Engineer: How does a binder grip a site that mixes aromatic rings and prolines with polar loops and a partly hydrophobic pocket? The target is an AraC-type arabinose-binding/dimerisation domain-containing protein from Bacteroidota, and our minibinder has 82 residues.

Target sequence: MKAFKLININGTESSFVEGFIPEIEHIKANYFFAQTSIEAYQLTAHPAPRYQFVVTLKGKLKFTVSNGDSFVIEPGIILIANDLNGKGHTWELMEGEEWSRLYIIPEAGYDDLFRESKP

Starting binder: SNYMSEESLKRYFKLILKAAKEEKGHEEEKIEELIEKMRSKRFSLEDQERARKALRKIRRGEELTEEDFEILRKLIQLLPGV

Analyst: It has to combine nonpolar packing with hydrogen bonds. No experiment backs what follows: structures and binding outcomes alike are predictions. Each candidate carries mutations in the binder and is compared with the baseline, the best design so far.

Engineer: Does p.Tyr3Ser + p.Gln77Met gain affinity? Tyr3, in the opening loop, grazes target Leu84, and Gln77, in helix 4, hydrogen-bonds to target Tyr31 and Arg50.

Analyst: No, predicted affinity is about unchanged, so the baseline stays. Ser3 still grazes Leu84 and Met77 rests against Arg50, suggesting that the glutamine's hydrogen bonds are replaceable.

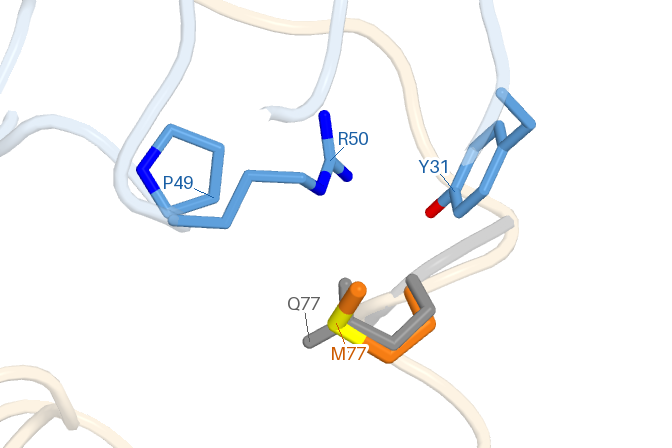
The p.Gln77Met site, with the old side chain gray, the new one orange, and target Tyr31, Pro49 and Arg50 blue. In every panel, a dashed line is a polar contact in that particular model; the text follows the consensus of the predictions, so the two can differ.

Engineer: Quick check on p.Ser5Asp + p.Gly81Pro: gain, loss or wash? Ser5 hydrogen-bonds to target Asn85, and Gly81, in the tail, skims target residues including Phe33 and Gln52.

Analyst: A large predicted loss. Pro81 presses against target Phe33, Pro49, Gln52 and Tyr103, while binder positions 5 and 8 lose their side-chain bonds to Asn85. Either the thinner polar network or a constrained tail could be responsible.

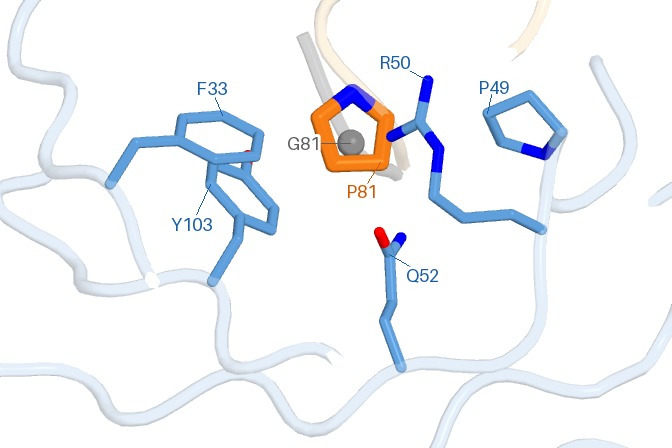
The p.Gly81Pro site with target Phe33, Pro49, Gln52 and Tyr103.

Engineer: Is p.Met4Val + p.Arg11Phe neutral for binding? Met4 lies against target Pro49 and Leu84, and Arg11, in helix 1, hardly reaches target Gly86.

Analyst: No, it's predicted to be detrimental. Phe11 meets target Pro47, Gly86 and Lys87, but Val4 only brushes methionine's partners. Valine may be too short to bridge them.

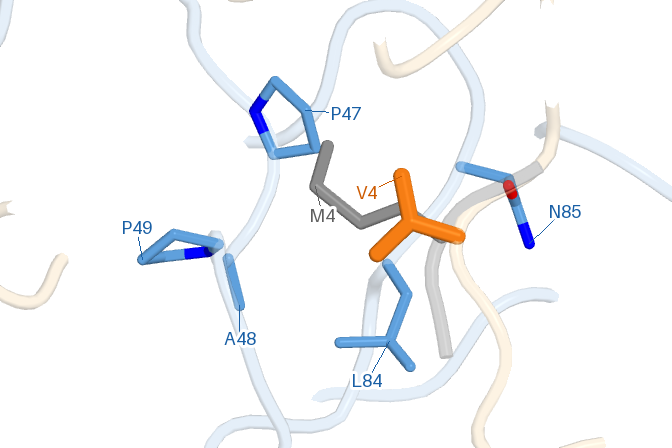
The p.Met4Val site with target Pro49, Leu84 and Asn85.

Engineer: How would you describe the impact of p.Tyr12Arg + p.Leu15Ala? In helix 1, Tyr12 nestles among target Tyr41, His46, Pro47 and Pro49, and Leu15 touches that same histidine.

Analyst: Strongly negative, by prediction. No reliable bound arrangement emerges, so new contacts are unknown. Removing an aromatic ring and a leucine together plausibly strips the helix of its nonpolar binding face.

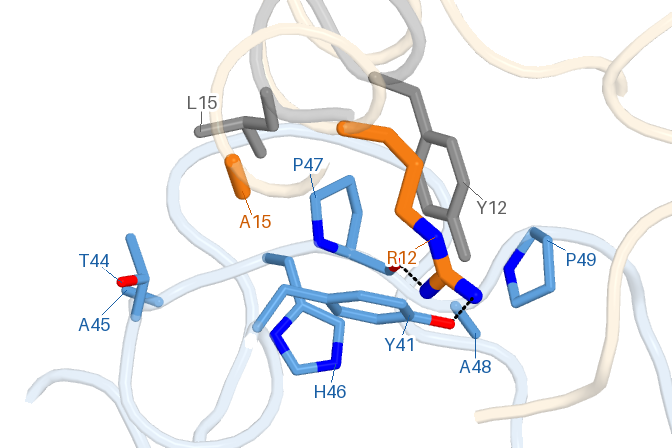
The p.Tyr12Arg + p.Leu15Ala sites with target Tyr41, His46, Pro47 and Pro49.

Engineer: What's the verdict on p.Pro80Met + p.Val82Phe? In the tail, Pro80 leans on target Gln35. Val82 sits against target Ala48, Phe63 and His89, its backbone bonded to target Gln42 and Tyr103.

Analyst: Unfavorable: much weaker predicted binding, again without a trustworthy placement. Lost proline rigidity or added terminal bulk might explain it, but this pair can't separate them.

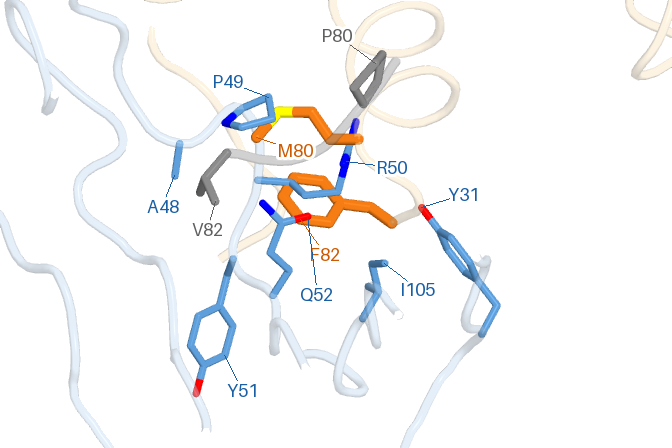
The p.Pro80Met + p.Val82Phe variant laid onto the baseline's pose, with target Tyr31, Pro49, Arg50 and Gln52.

Engineer: Does p.Asn2His + p.Leu79Val hold the target more firmly than the baseline does? Asn2 grazes target Leu84, and Leu79's backbone hydrogen-bonds to target Arg50.

Analyst: Yes, more firmly in the prediction, and this becomes the baseline. His2 meets target Tyr51 and hydrogen-bonds to target Asn82. Val79 keeps the backbone bond and adds packing against target Pro49, while binder Tyr12 gains a hydrogen bond to target Tyr41. A closer fit at either end could supply the benefit.

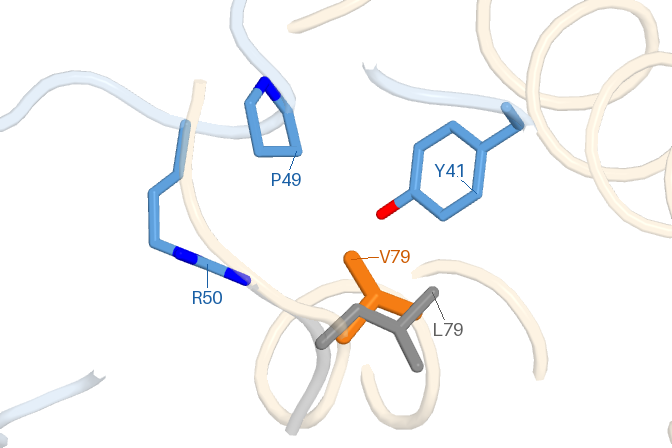
The p.Leu79Val site with target Tyr41, Pro49 and Arg50.

Engineer: Is p.Arg11Asn + p.Ala19Val a gain-of-affinity change? Arg11 skims target Gly86, and Ala19, further along helix 1, contacts target Ala40 and Tyr41.

Analyst: Yes, predicted affinity improves, and both mutations join the baseline. Asn11 makes no lasting contact, and Val19 keeps alanine's partners. Valine may cover that nonpolar patch more fully, though removing the arginine could also matter.

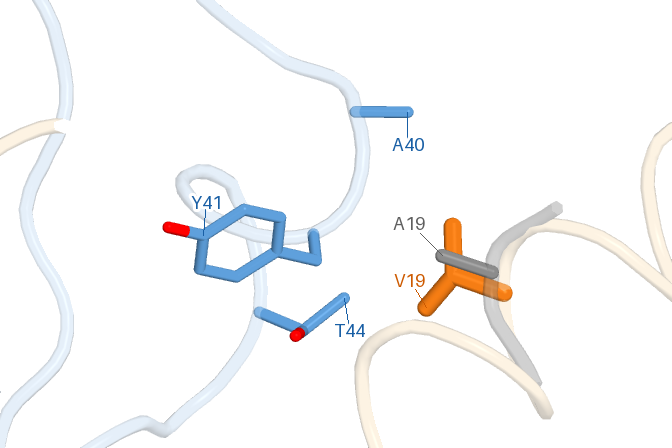
The p.Ala19Val site with target Ala40, Tyr41 and Thr44.

Engineer: Gain, loss or wash for p.His2Phe + p.Tyr12Lys? His2 engages target Tyr51 and Asn82, while Tyr12 bonds to target Tyr41 and covers target Pro47 and Pro49.

Analyst: A large computed loss. Phe2 touches target Tyr51 and Ala108 but drops the Asn82 bond. Lys12 keeps the prolines and bonds to the backbone of target Ala48 and Leu84, yet loses Tyr41. The new contacts apparently can't replace the old.

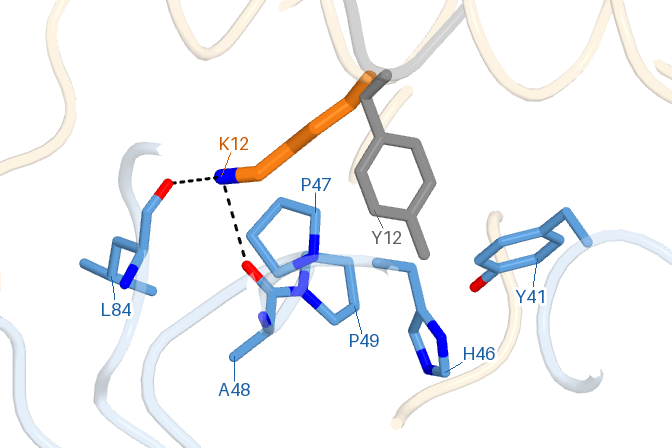
The p.Tyr12Lys site with target Tyr41, Pro47, Ala48, Pro49 and Leu84.

Engineer: Is p.Ile76Thr + p.Gln77Met neutral? Ile76 contacts target Pro49 and bonds through its backbone to target Arg50. In this baseline, Gln77 only brushes target Tyr31 and Arg50.

Analyst: Yes, about neutral as modelled, so neither is kept. Thr76 retains the backbone bond without the Pro49 packing, and Met77 lies against Tyr31. These helix 4 side chains seem fairly tolerant.

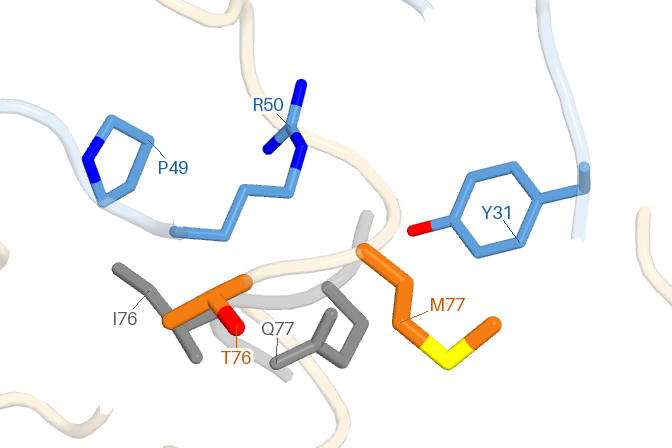
The p.Ile76Thr + p.Gln77Met sites with target Tyr31, Pro49 and Arg50.

Engineer: What impact does p.Ser1Leu + p.Pro80Ala have? Ser1 grazes target Asn82, and Pro80 now rests on target Gln35 and Glu39.

Analyst: A strongly negative one is expected. Leu1 remains peripheral. Ala80 trades proline's packing for a backbone bond to target Tyr41, and binder Gly81 loses its bond to target Gln42. Proline's ring may hold the tail in register, although its effect isn't isolated.

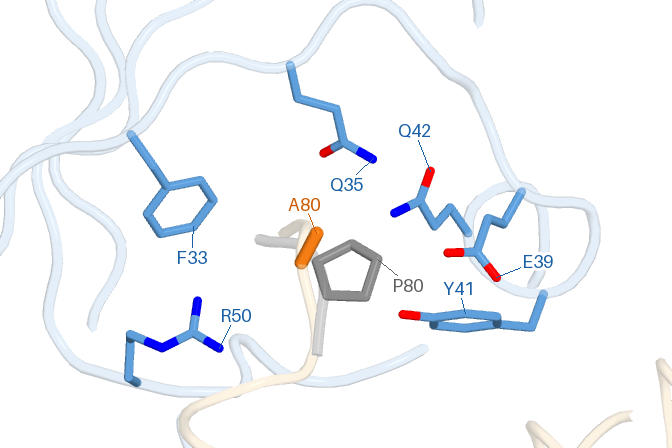
The p.Pro80Ala site with target Gln35, Glu39, Tyr41 and Gln42.

Engineer: What's the binding verdict on p.Ser8Leu + p.Leu15Ile? Ser8, in helix 1, hydrogen-bonds to target Asn85 and Gly86, and Leu15 spans target Tyr41 and His46.

Analyst: Unfavorable: far weaker computed binding. Leu8 touches target Leu84 and Asn85 but has no hydroxyl, and binder His2, Tyr3 and Ser5 lose hydrogen bonds too. Ile15 shifts to target His46 and Pro47. Bulk at position 8 may dislodge the opening loop.

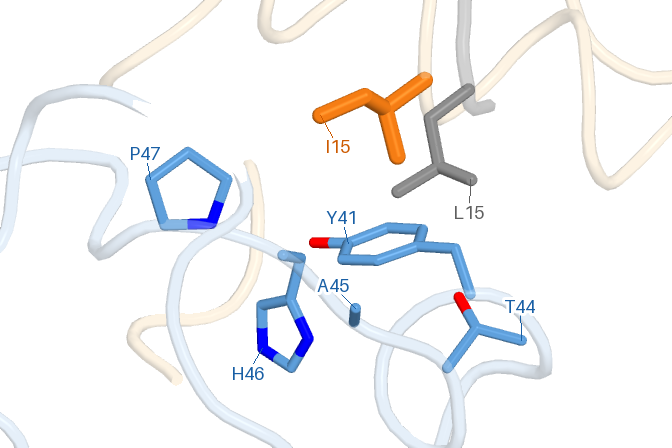
The p.Leu15Ile site with target Tyr41, His46 and Pro47.

Engineer: Does p.Ile16Tyr + p.Val82Phe leave the target bound more firmly? Ile16, in helix 1, touches target Tyr41, and Val82 occupies the pocket by target Ala48, Phe63 and His89.

Analyst: No, less firmly, by prediction. Tyr16 still meets Tyr41, and Phe82 reaches further pocket residues, including target Val54, Leu79 and Trp99, but loses the backbone bond to target Gln42. The extra contact may reflect crowding.

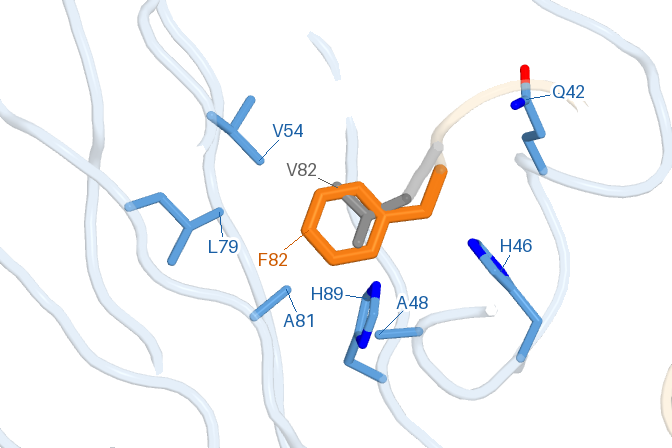
The p.Val82Phe site with target Gln42, Ala48, Val54, Leu79 and His89.

Engineer: Does p.Leu15Met + p.Pro80Gln raise affinity? Leu15 sits on target Tyr41 and His46, and Pro80 on target Gln35 and Glu39.

Analyst: No, it sharply reduces predicted affinity. Both replacements keep those partners, and Gln80 even hydrogen-bonds to its pair. However, binder Tyr12 loses its bond to Tyr41, and binder Lys37 its salt bridge to Glu39. The new bonds may not repay those losses and a looser tail.

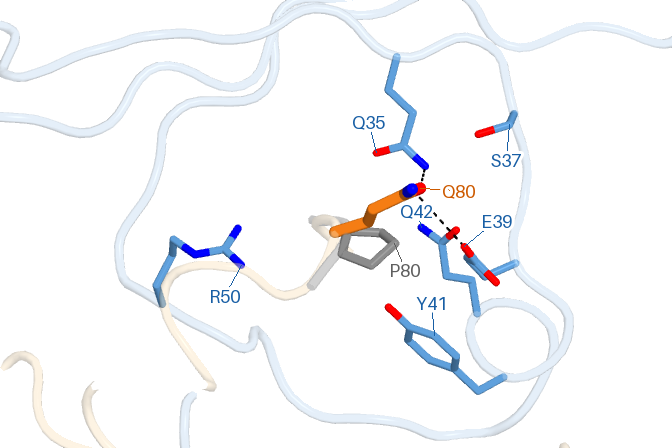
The p.Pro80Gln site with target Gln35, Glu39 and Tyr41.

Engineer: From those same contacts, is p.Leu15Phe + p.Pro80Val a gain, loss or wash?

Analyst: A large modelled loss. Phe15 adds target Thr44, and Val80 adds target Gln42 and a backbone bond to target Tyr41, while binder Tyr12 again loses its hydrogen bond. Hydrophobicity alone seems insufficient, with shape mattering at one or both positions.

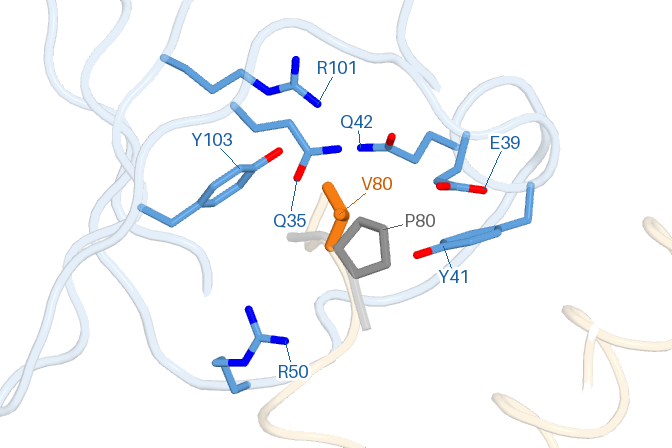
The p.Pro80Val site with target Gln35, Glu39, Tyr41 and Gln42.

Engineer: Is p.Tyr3Ser + p.Tyr12Phe a neutral change? Tyr3's backbone now bonds to target Asn85, and Tyr12 both packs against and hydrogen-bonds to target Tyr41.

Analyst: No, it's computed to be detrimental. Phe12 preserves the ring packing without the hydrogen bond, which suggests the hydroxyl helps. But Ser3 also loses the Asn85 bond, and binder Ser8 its bond to target Gly86, so the cost may be shared.

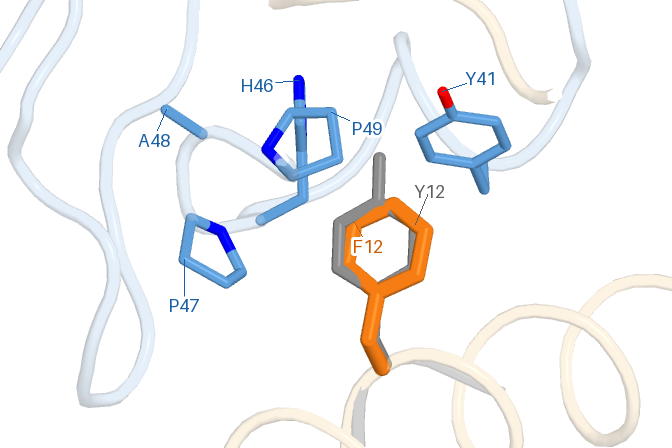
The p.Tyr12Phe site with target Tyr41, Pro47 and Pro49.

Engineer: How does p.His2Asn + p.Ile16Val affect binding? His2 lies against target Tyr51 and bonds to target Asn82, and Ile16 contacts target Tyr41.

Analyst: Negatively, the prediction says. Val16 keeps its partner, but Asn2 merely skims target Leu84, and binder Tyr3 loses its bond to target Asn85. That fits histidine securing the opening loop, though the smaller valine may contribute.

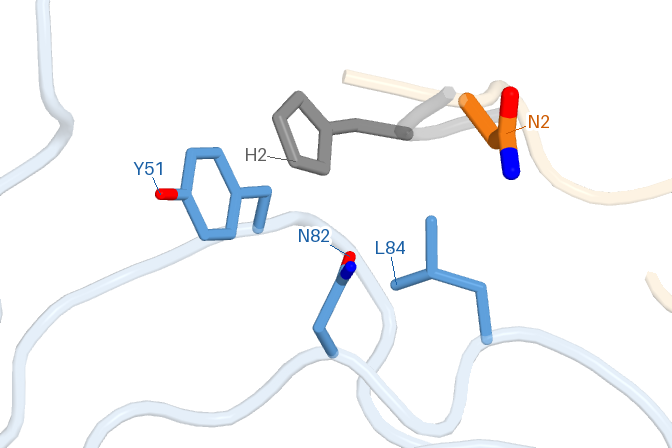
The p.His2Asn site with target Tyr51, Asn82 and Leu84.

Engineer: What's the verdict on p.Pro80Asn + p.Val82Ala? Pro80 meets target Gln35 and Glu39, and Val82 meets target Ala48, Phe63 and His89.

Analyst: Unfavorable: much weaker expected binding, with no dependable bound structure. A more flexible tail with a smaller hydrophobic tip may fail to settle in the pocket.

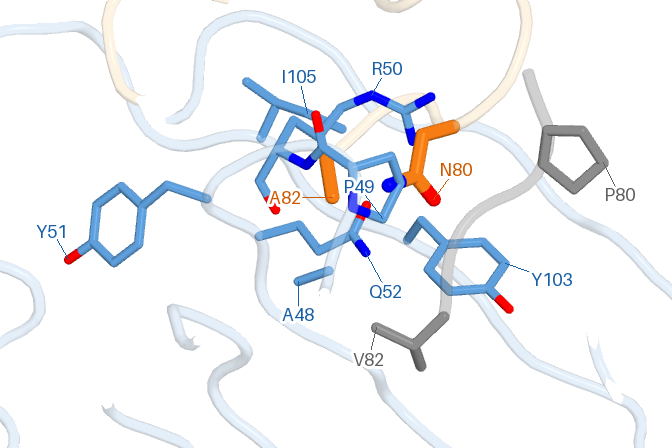
The p.Pro80Asn + p.Val82Ala variant laid onto the baseline's pose, with target Ala48, Pro49, Gln52 and Tyr103.

Engineer: Is the target held more firmly with p.Gln77Met + p.Val82Pro? Gln77 grazes target Tyr31 and Arg50, and Val82's backbone bonds to target Gln42 and Tyr103 in the pocket.

Analyst: No, less firmly as modelled. Met77 rests on Arg50. Pro82 contacts pocket residues including target Val54, Phe63 and His89, but loses the Tyr103 bond. Since p.Gln77Met appears in two neutral candidates, proline's restricted backbone is the likelier cause.

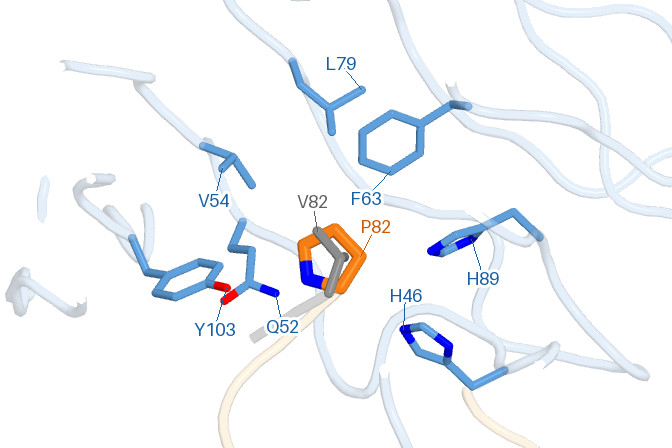
The p.Val82Pro site with target Val54, Phe63, His89 and Tyr103.

Engineer: Which design comes out best overall?

Analyst: The one carrying p.Asn2His + p.Arg11Asn + p.Ala19Val + p.Leu79Val. Its predicted binding is far better than the starting design's, and its interface is modelled with confidence.

Final binder: SHYMSEESLKNYFKLILKVAKEEKGHEEEKIEELIEKMRSKRFSLEDQERARKALRKIRRGEELTEEDFEILRKLIQLVPGV

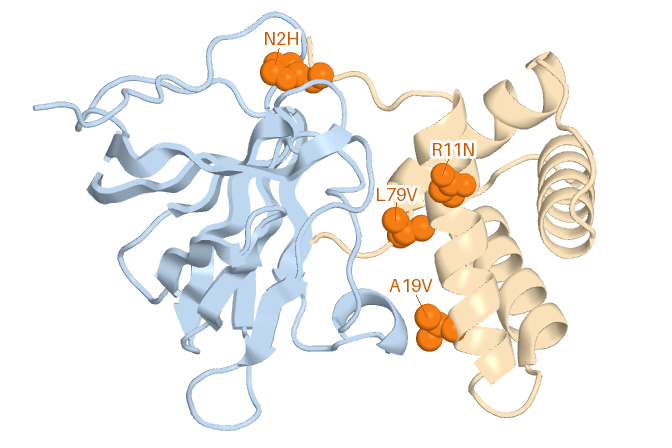
The whole final complex, with the target pale blue, the binder pale orange, and side chains that differ from the start as orange spheres.

Engineer: What does this target want from a binder?

Analyst: The mutations come in pairs, so single-position preferences are inferences. Near the binder's N-terminus, the predictions favor His2, which offers target Tyr51 a ring and target Asn82 a hydrogen bond, a long nonpolar Met4, and small hydroxyl side chains at 5 and 8 for the loop around target Asn85.

Along helix 1, they favor Tyr12, with its ring against target Pro47 and Pro49 and its hydroxyl bonded to target Tyr41. Aliphatic Leu15, Ile16 and Val19 complete the packing around that target tyrosine.

In the tail, they favor compact Val79, rigid Pro80, small Gly81 and a medium-sized hydrophobic Val82, with the backbone bonded to target Arg50, Gln42 and Tyr103. Binder positions 76 and 77 look more forgiving. The predictions argue against positive charge at 12, bulk at 8, replacing Leu15 or Pro80, proline at 81 or 82, and enlarging or shrinking Val82, even where a change adds contacts.